User: A methionine sits at one edge of this site, on a response regulator from Caldithrix sp., alongside leucines, prolines and several charged residues. How do mutations change a 65-residue minibinder's fit there?

The target, possibly one domain of the protein: MSTHKVLIVEDDDAFLPLIKLALRDFDFDIDVANGGNSALGKISENEYELVISDYRLPEVHGLDILKAAKQRNQECKAVLITAANADMLNTELENINLLGFIQKPLSPMELRRLVSIAF

The starting binder: NPPSANLTPEEREEKERELRELREFKRDVMELYRKEGPKSPRMRERLGEALRKAKREMAEVAALL

Predicted starting complex, target first:
Amino acid sequence: MSTHKVLIVEDDDAFLPLIKLALRDFDFDIDVANGGNSALGKISENEYELVISDYRLPEVHGLDILKAAKQRNQECKAVLITAANADMLNTELENINLLGFIQKPLSPMELRRLVSIAF
Amino acid sequence: NPPSANLTPEEREEKERELRELREFKRDVMELYRKEGPKSPRMRERLGEALRKAKREMAEVAALL
């Protein structure tokens, strides 16, 4: 069976390696976008099965990235990275196929658990 | 029943696997911390937070075993 295609959207150069380390045992084909516009560009050219995105990005809100990914692939699942619990109360998130939130600092157990649910 | 007796064999194997995965993750983050931490206070802070988080999760999993 083929490798799963995943997009990680994270502009923090210290956090991205932590995500990759937490997921190193998964057989993923990972694309990385370090900003919202870069992420939208990759989504316009690719279908992703999972998007792991920072909730707040300077150019584009993480929600808009997830909506674009879902329009491209209706089965696309999502994980959002957030600094605060307040982001989890956003009602717009109820319209997304969201597996869950990951708070900073990274919980490798929680990230791996959510990702395992996707597949 | 004692806390350890509340896990099925399958649940215990899963928790033991999780603990091994956390240990490996912590080891790898510690290596990255040693390599990159001196170069940047921001990097040192982020990786240190990740190490402390991993340690807490290891303790929580170990308590279930």

Reply: All structures and outcomes here are computed from models of the interface, not measured. The binder meets the site with two helices. Mutations are always in the binder, and the residues they touch belong to the target.

User: Take leucine in place of Glu24, which lies near the target's Asp25, with serine in place of Lys53, which rests on Ser107.

Reply: The calculation favors this mutant, making it the current lead. Leu24 only grazes Arg24, and Ser53 settles against Pro105. Removing an acid near Asp25 may ease repulsion, though the mutations' effects cannot be separated.

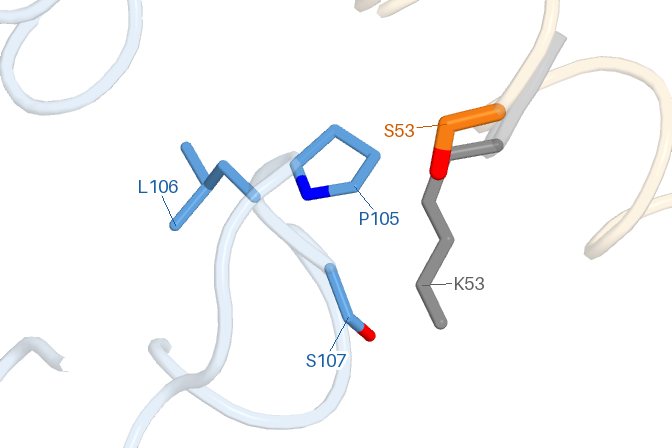
Serine in place of Lys53 near Pro105, Leu106 and Ser107, with the old side chain gray, the new one orange and target residues blue. Dashes in these pictures mark polar contacts in a single prediction; only those that persist from model to model count as bonds in the text.

User: What about phenylalanine in place of Leu22, which sits against the target's Pro108 and Met109?

Reply: It is strongly disfavored, and no reliable binding arrangement emerges. The ring may be too bulky for that space.

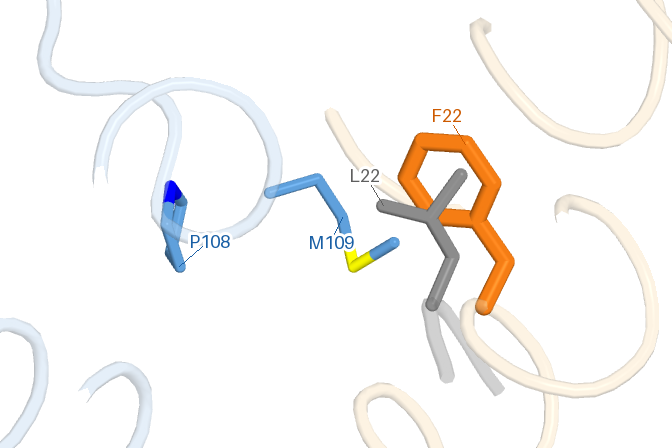
Phenylalanine in place of Leu22, by the target's Pro108 and Met109.

User: Next is leucine in place of Phe25, with threonine in place of Asp28. Phe25 touches the target's Leu21, Ala22 and Pro108; Asp28 touches Leu21 and forms a salt bridge with Arg24.

Reply: The pair is heavily disfavored by the calculation, leaving the binder's placement uncertain. Losing the ring's broad surface, the salt bridge or both could be responsible.

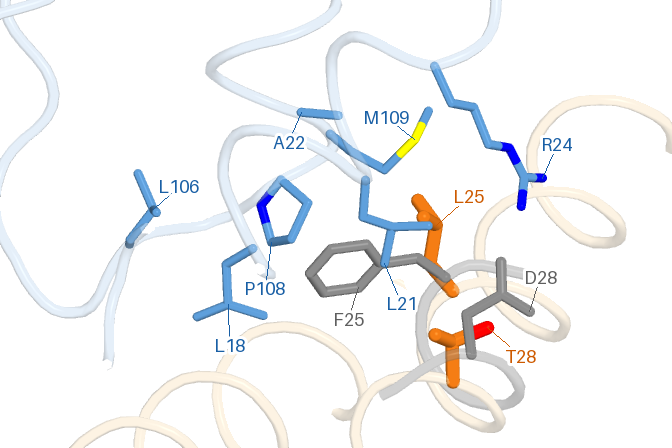
Leucine in place of Phe25 and threonine in place of Asp28, near the target's Leu21, Ala22, Arg24 and Pro108.

User: And tyrosine in place of Phe25 alone, against that same patch?

Reply: This one is favored and becomes the current lead. Tyr25 keeps the ring's packing on Leu21, Ala22 and Pro108. The contacts are unchanged, so they don't explain why the added hydroxyl helps.

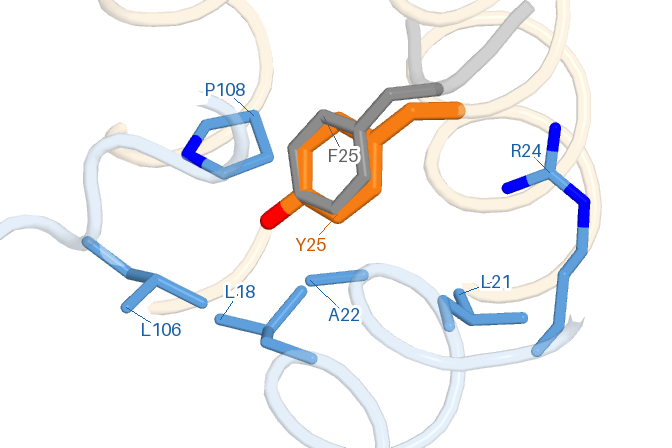
Tyrosine in place of Phe25, beside the target's Leu21, Ala22 and Pro108.

User: Suppose there is histidine in place of Glu18, which touches the target's Met109, and methionine in place of Ala50, which touches Leu18.

Reply: The calculation strongly disfavors that and finds no convincing complex. Methionine might crowd a spot where alanine fits closely, but the histidine could also be the cause.

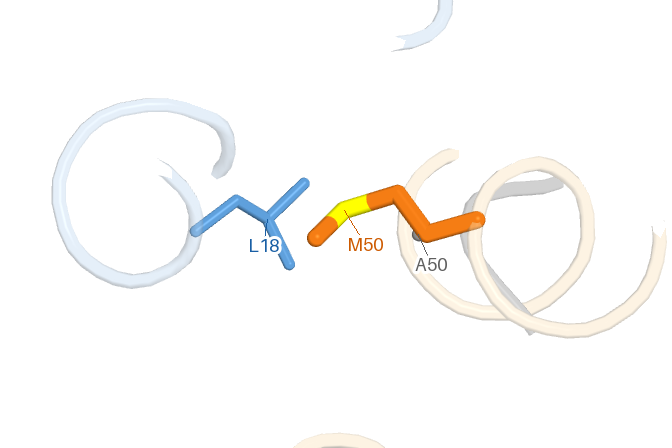
Methionine in place of Ala50 near the target's Leu18, with the mutant overlaid on the earlier design's pose.

User: How about phenylalanine in place of Glu21, an acid near the target's Asp25, with methionine in place of Ser53, which touches Pro105?

Reply: The mutant is favored by the calculation and takes over as the current lead. Phe21 lies against Ala22, Met109 and Arg112, while Met53 stretches along Pro105, Leu106 and Ser107. The binder's Glu57 also gains contact with Pro108. Broader nonpolar packing and less repulsion probably contribute, though neither mutation is isolated.

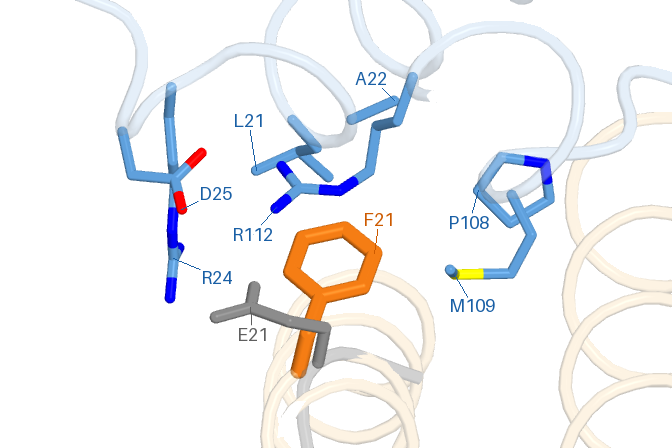
Phenylalanine in place of Glu21, among the target's Ala22, Asp25, Met109 and Arg112.

User: Consider threonine in place of Arg46 and tyrosine in place of Leu47. Arg46 forms a salt bridge with the target's Asp12 and touches Ala14; Leu47 rests on Leu18.

Reply: The calculation favors the pair, and both carry forward in the current lead. Thr46 gives up the salt bridge but stays on Ala14. Tyr47 contacts Ala14 and Leu18 and hydrogen-bonds to the Ala14 backbone. A ring with a polar tip plausibly suits this meeting of loop and helix, although the threonine may share the credit.

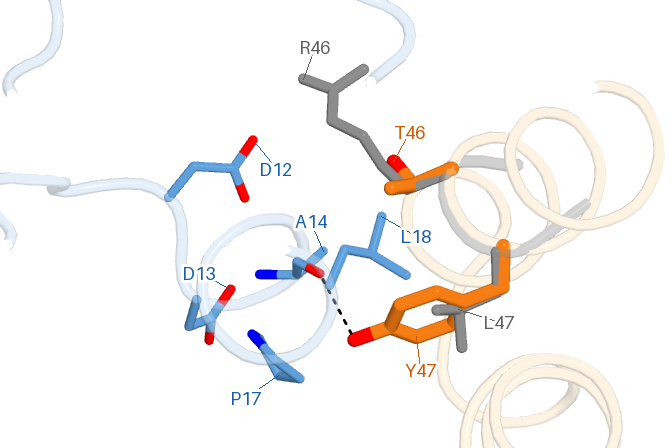
Tyrosine in place of Leu47 and threonine in place of Arg46, near the target's Asp12, Ala14 and Leu18.

User: What happens with valine in place of Phe21 and proline in place of Leu32? Phe21 now spans the target's Ala22, Pro108, Met109 and Arg112, and Leu32 touches Pro17.

Reply: That mutant is sharply disfavored, with no dependable docking. Valine has far less reach than the ring, and proline tends to disrupt helices, so either could be the problem.

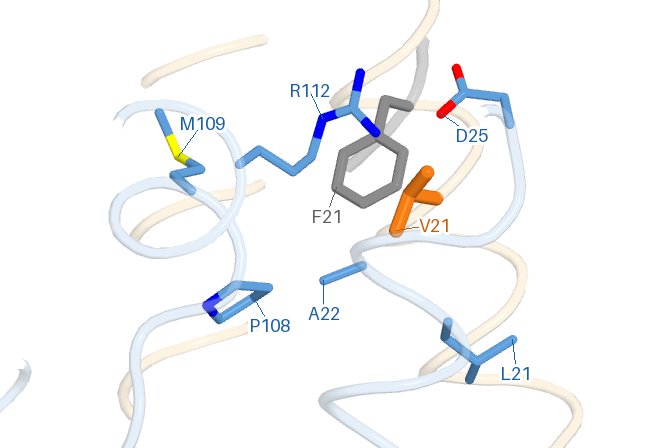
Valine in place of Phe21, near the target's Ala22, Pro108, Met109 and Arg112.

User: Now leucine in place of Ala50, beside the target's Leu18, and methionine in place of Glu57. Glu57 lies along Ser107, Pro108 and Met109, hydrogen-bonding to Ser107 and the Met109 backbone.

Reply: The calculation disfavors this by a wide margin. Leu50 reaches Pro105 as well as Leu18, but Met57 retains only the packing on Met109. The lost hydrogen bonds are a likely cost, since a carboxylate is well suited to capping the start of a target helix. Crowding at position 50 may add to it.

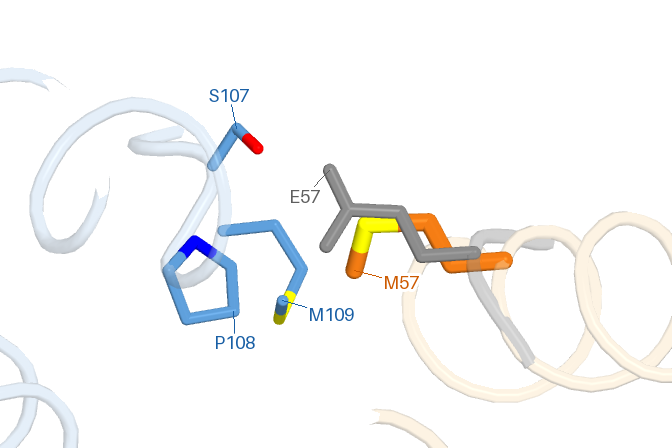
Methionine in place of Glu57, by the target's Ser107, Pro108 and Met109.

User: Take isoleucine in place of Phe21 with leucine in place of Tyr25. Both rings touch the target's Ala22 and Pro108; Phe21 also meets Met109 and Arg112, and Tyr25 meets Leu21.

Reply: It is disfavored relative to the current lead. Ile21 keeps Met109 and Arg112, and Leu25 touches Pro108 and Met109, but neither reaches Ala22. The binder's Glu57 also loses some packing. A new salt bridge from the binder's Glu18 to Arg113 apparently cannot make up for the reduced coverage.

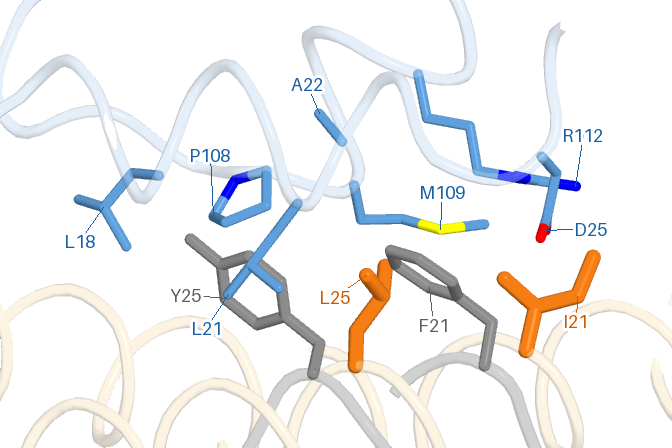
Isoleucine in place of Phe21 and leucine in place of Tyr25, near the target's Leu21, Ala22, Pro108 and Met109.

User: And valine in place of Leu22, which now rests on the target's Met109, with isoleucine in place of Tyr25, on Leu21, Ala22 and Pro108?

Reply: The calculation disfavors this pair too. Val22 hardly reaches Met109, Ile25 loses Ala22, and the binder's Val29 comes away from Leu18. These smaller, beta-branched side chains probably fill the interface less well and are less suited to a helix.

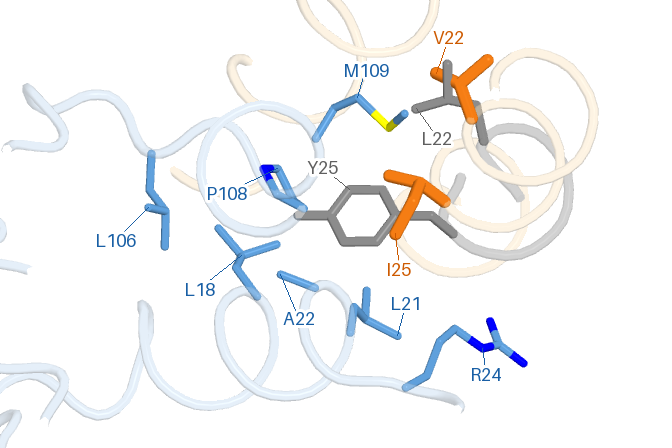
Isoleucine in place of Tyr25 and valine in place of Leu22, near the target's Leu21, Ala22, Pro108 and Met109.

User: What about glycine in place of Tyr25 and lysine in place of Glu57, which hydrogen-bonds to the target's Ser107 and Met109?

Reply: This is strongly disfavored, and the model cannot place the binder with confidence. Glycine removes the ring that covers Leu21, Ala22 and Pro108, while lysine cannot accept hydrogen bonds as glutamate does. Either loss might be enough.

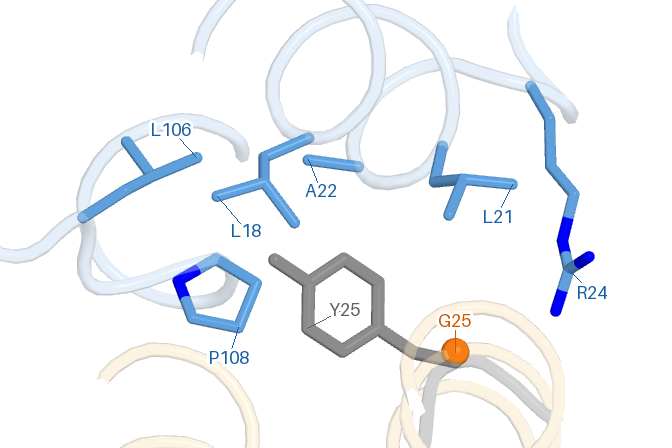
Glycine in place of Tyr25 near the target's Leu21, Ala22 and Pro108, with the mutant overlaid on the earlier design's pose.

User: How does lysine in place of Leu24 fare? The leucine just brushes the target's Arg24.

Reply: The calculation is essentially indifferent, so the current lead keeps leucine. Lys24 lies against Arg24 despite their like charges. This position seems peripheral enough to tolerate either side chain.

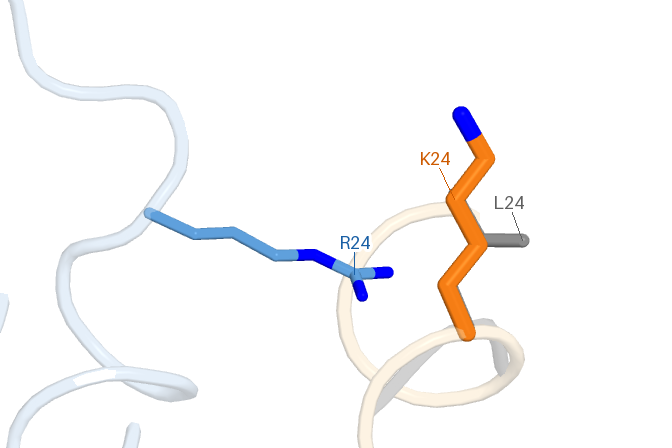
Lysine in place of Leu24, next to the target's Arg24.

User: Next, lysine in place of Arg42, which forms salt bridges with the target's Asp12 and Asp13, and alanine in place of Lys55, which has no lasting target contact.

Reply: The mutant is neither favored nor disfavored, and the current lead stands. Lys42 pairs with Asp12 but not Asp13, and Ala55 makes no steady contact either.

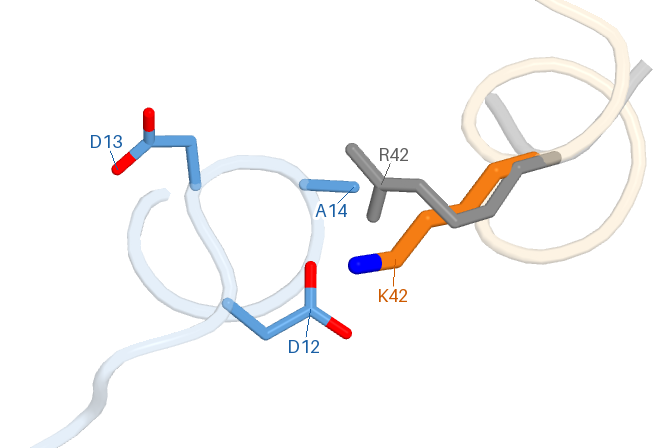
Lysine in place of Arg42, near the target's Asp12, Asp13 and Ala14.

User: And lysine in place of Arg42 by itself, facing those same aspartates?

Reply: Again the calculation sees little difference, and arginine stays. Lys42 keeps only the Asp12 bridge, suggesting that the Asp13 bridge adds little and that the alanine at position 55 masks no effect.

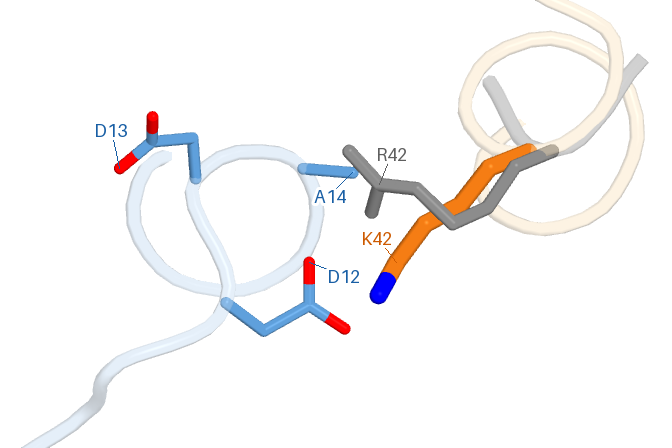
Lysine in place of Arg42 as a single mutation, by the target's Asp12, Asp13 and Ala14.

User: What of leucine in place of Phe21 and lysine in place of Asp28? Phe21 covers the target's Ala22, Pro108, Met109 and Arg112; Asp28 touches Leu21 and pairs with Arg24.

Reply: The combination is heavily disfavored by the calculation. Leu21 in the binder holds only Met109 and Arg112, while Lys28 touches the target's Leu18 and Leu21 but has no salt bridge. The binder's Tyr25 shifts from Ala22 toward Leu18 and Leu106. Lost ring coverage and a reversed charge near Arg24 are both plausible causes.

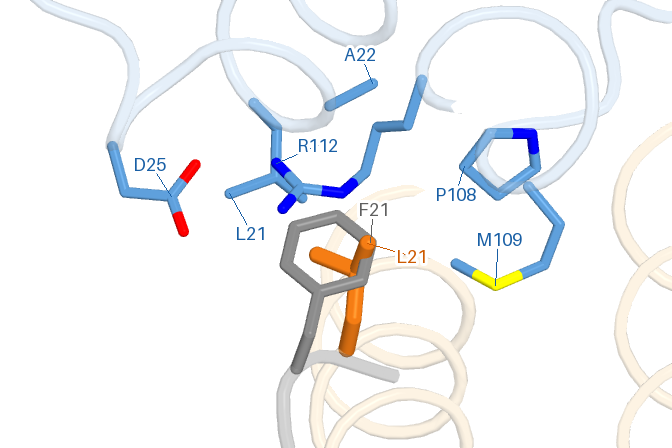
Leucine in place of Phe21, near the target's Ala22, Pro108, Met109 and Arg112.

User: Which design comes out best, and what does this target want?

Reply: The best is the current lead, carrying Phe21, Leu24, Tyr25, Thr46, Tyr47 and Met53. The calculation favors it greatly over the start and models its interface with confidence.

Its sequence: NPPSANLTPEEREEKERELRFLRLYKRDVMELYRKEGPKSPRMRETYGEALRMAKREMAEVAALL

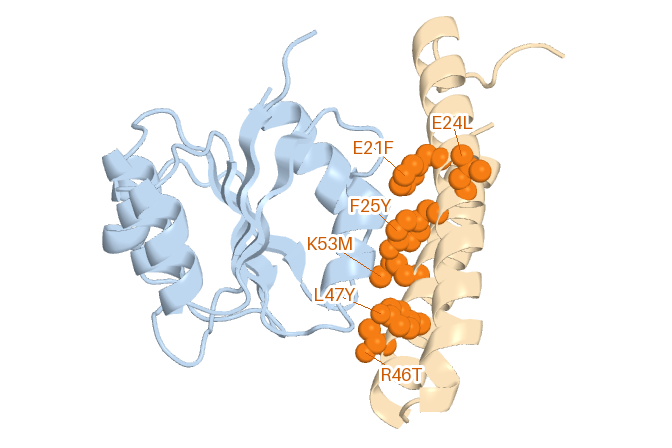
The whole final complex, with the target pale blue, the binder pale orange and the side chains that differ from the start as orange spheres.

The predictions favor aromatic rings at binder positions 21 and 25, covering the target's Leu21, Ala22, Pro108 and Met109, with tyrosine preferred to phenylalanine at 25 and leucine kept at 22. On the binder's second helix, they favor designs with Tyr47 reaching the target's Ala14 backbone and Met53 lying along Pro105 to Ser107.

They also favor keeping the binder's Glu57 for hydrogen bonds to Ser107 and Met109, and Asp28 for its salt bridge to Arg24. Position 42 accepts arginine or lysine opposite Asp12, and position 24 accepts leucine or lysine.

The clearest thing to avoid is phenylalanine at position 22. The predictions also weigh against smaller side chains at 21 and 25, larger ones at 50, proline at 32 and acids facing the target's Asp25, though that evidence comes from paired mutations.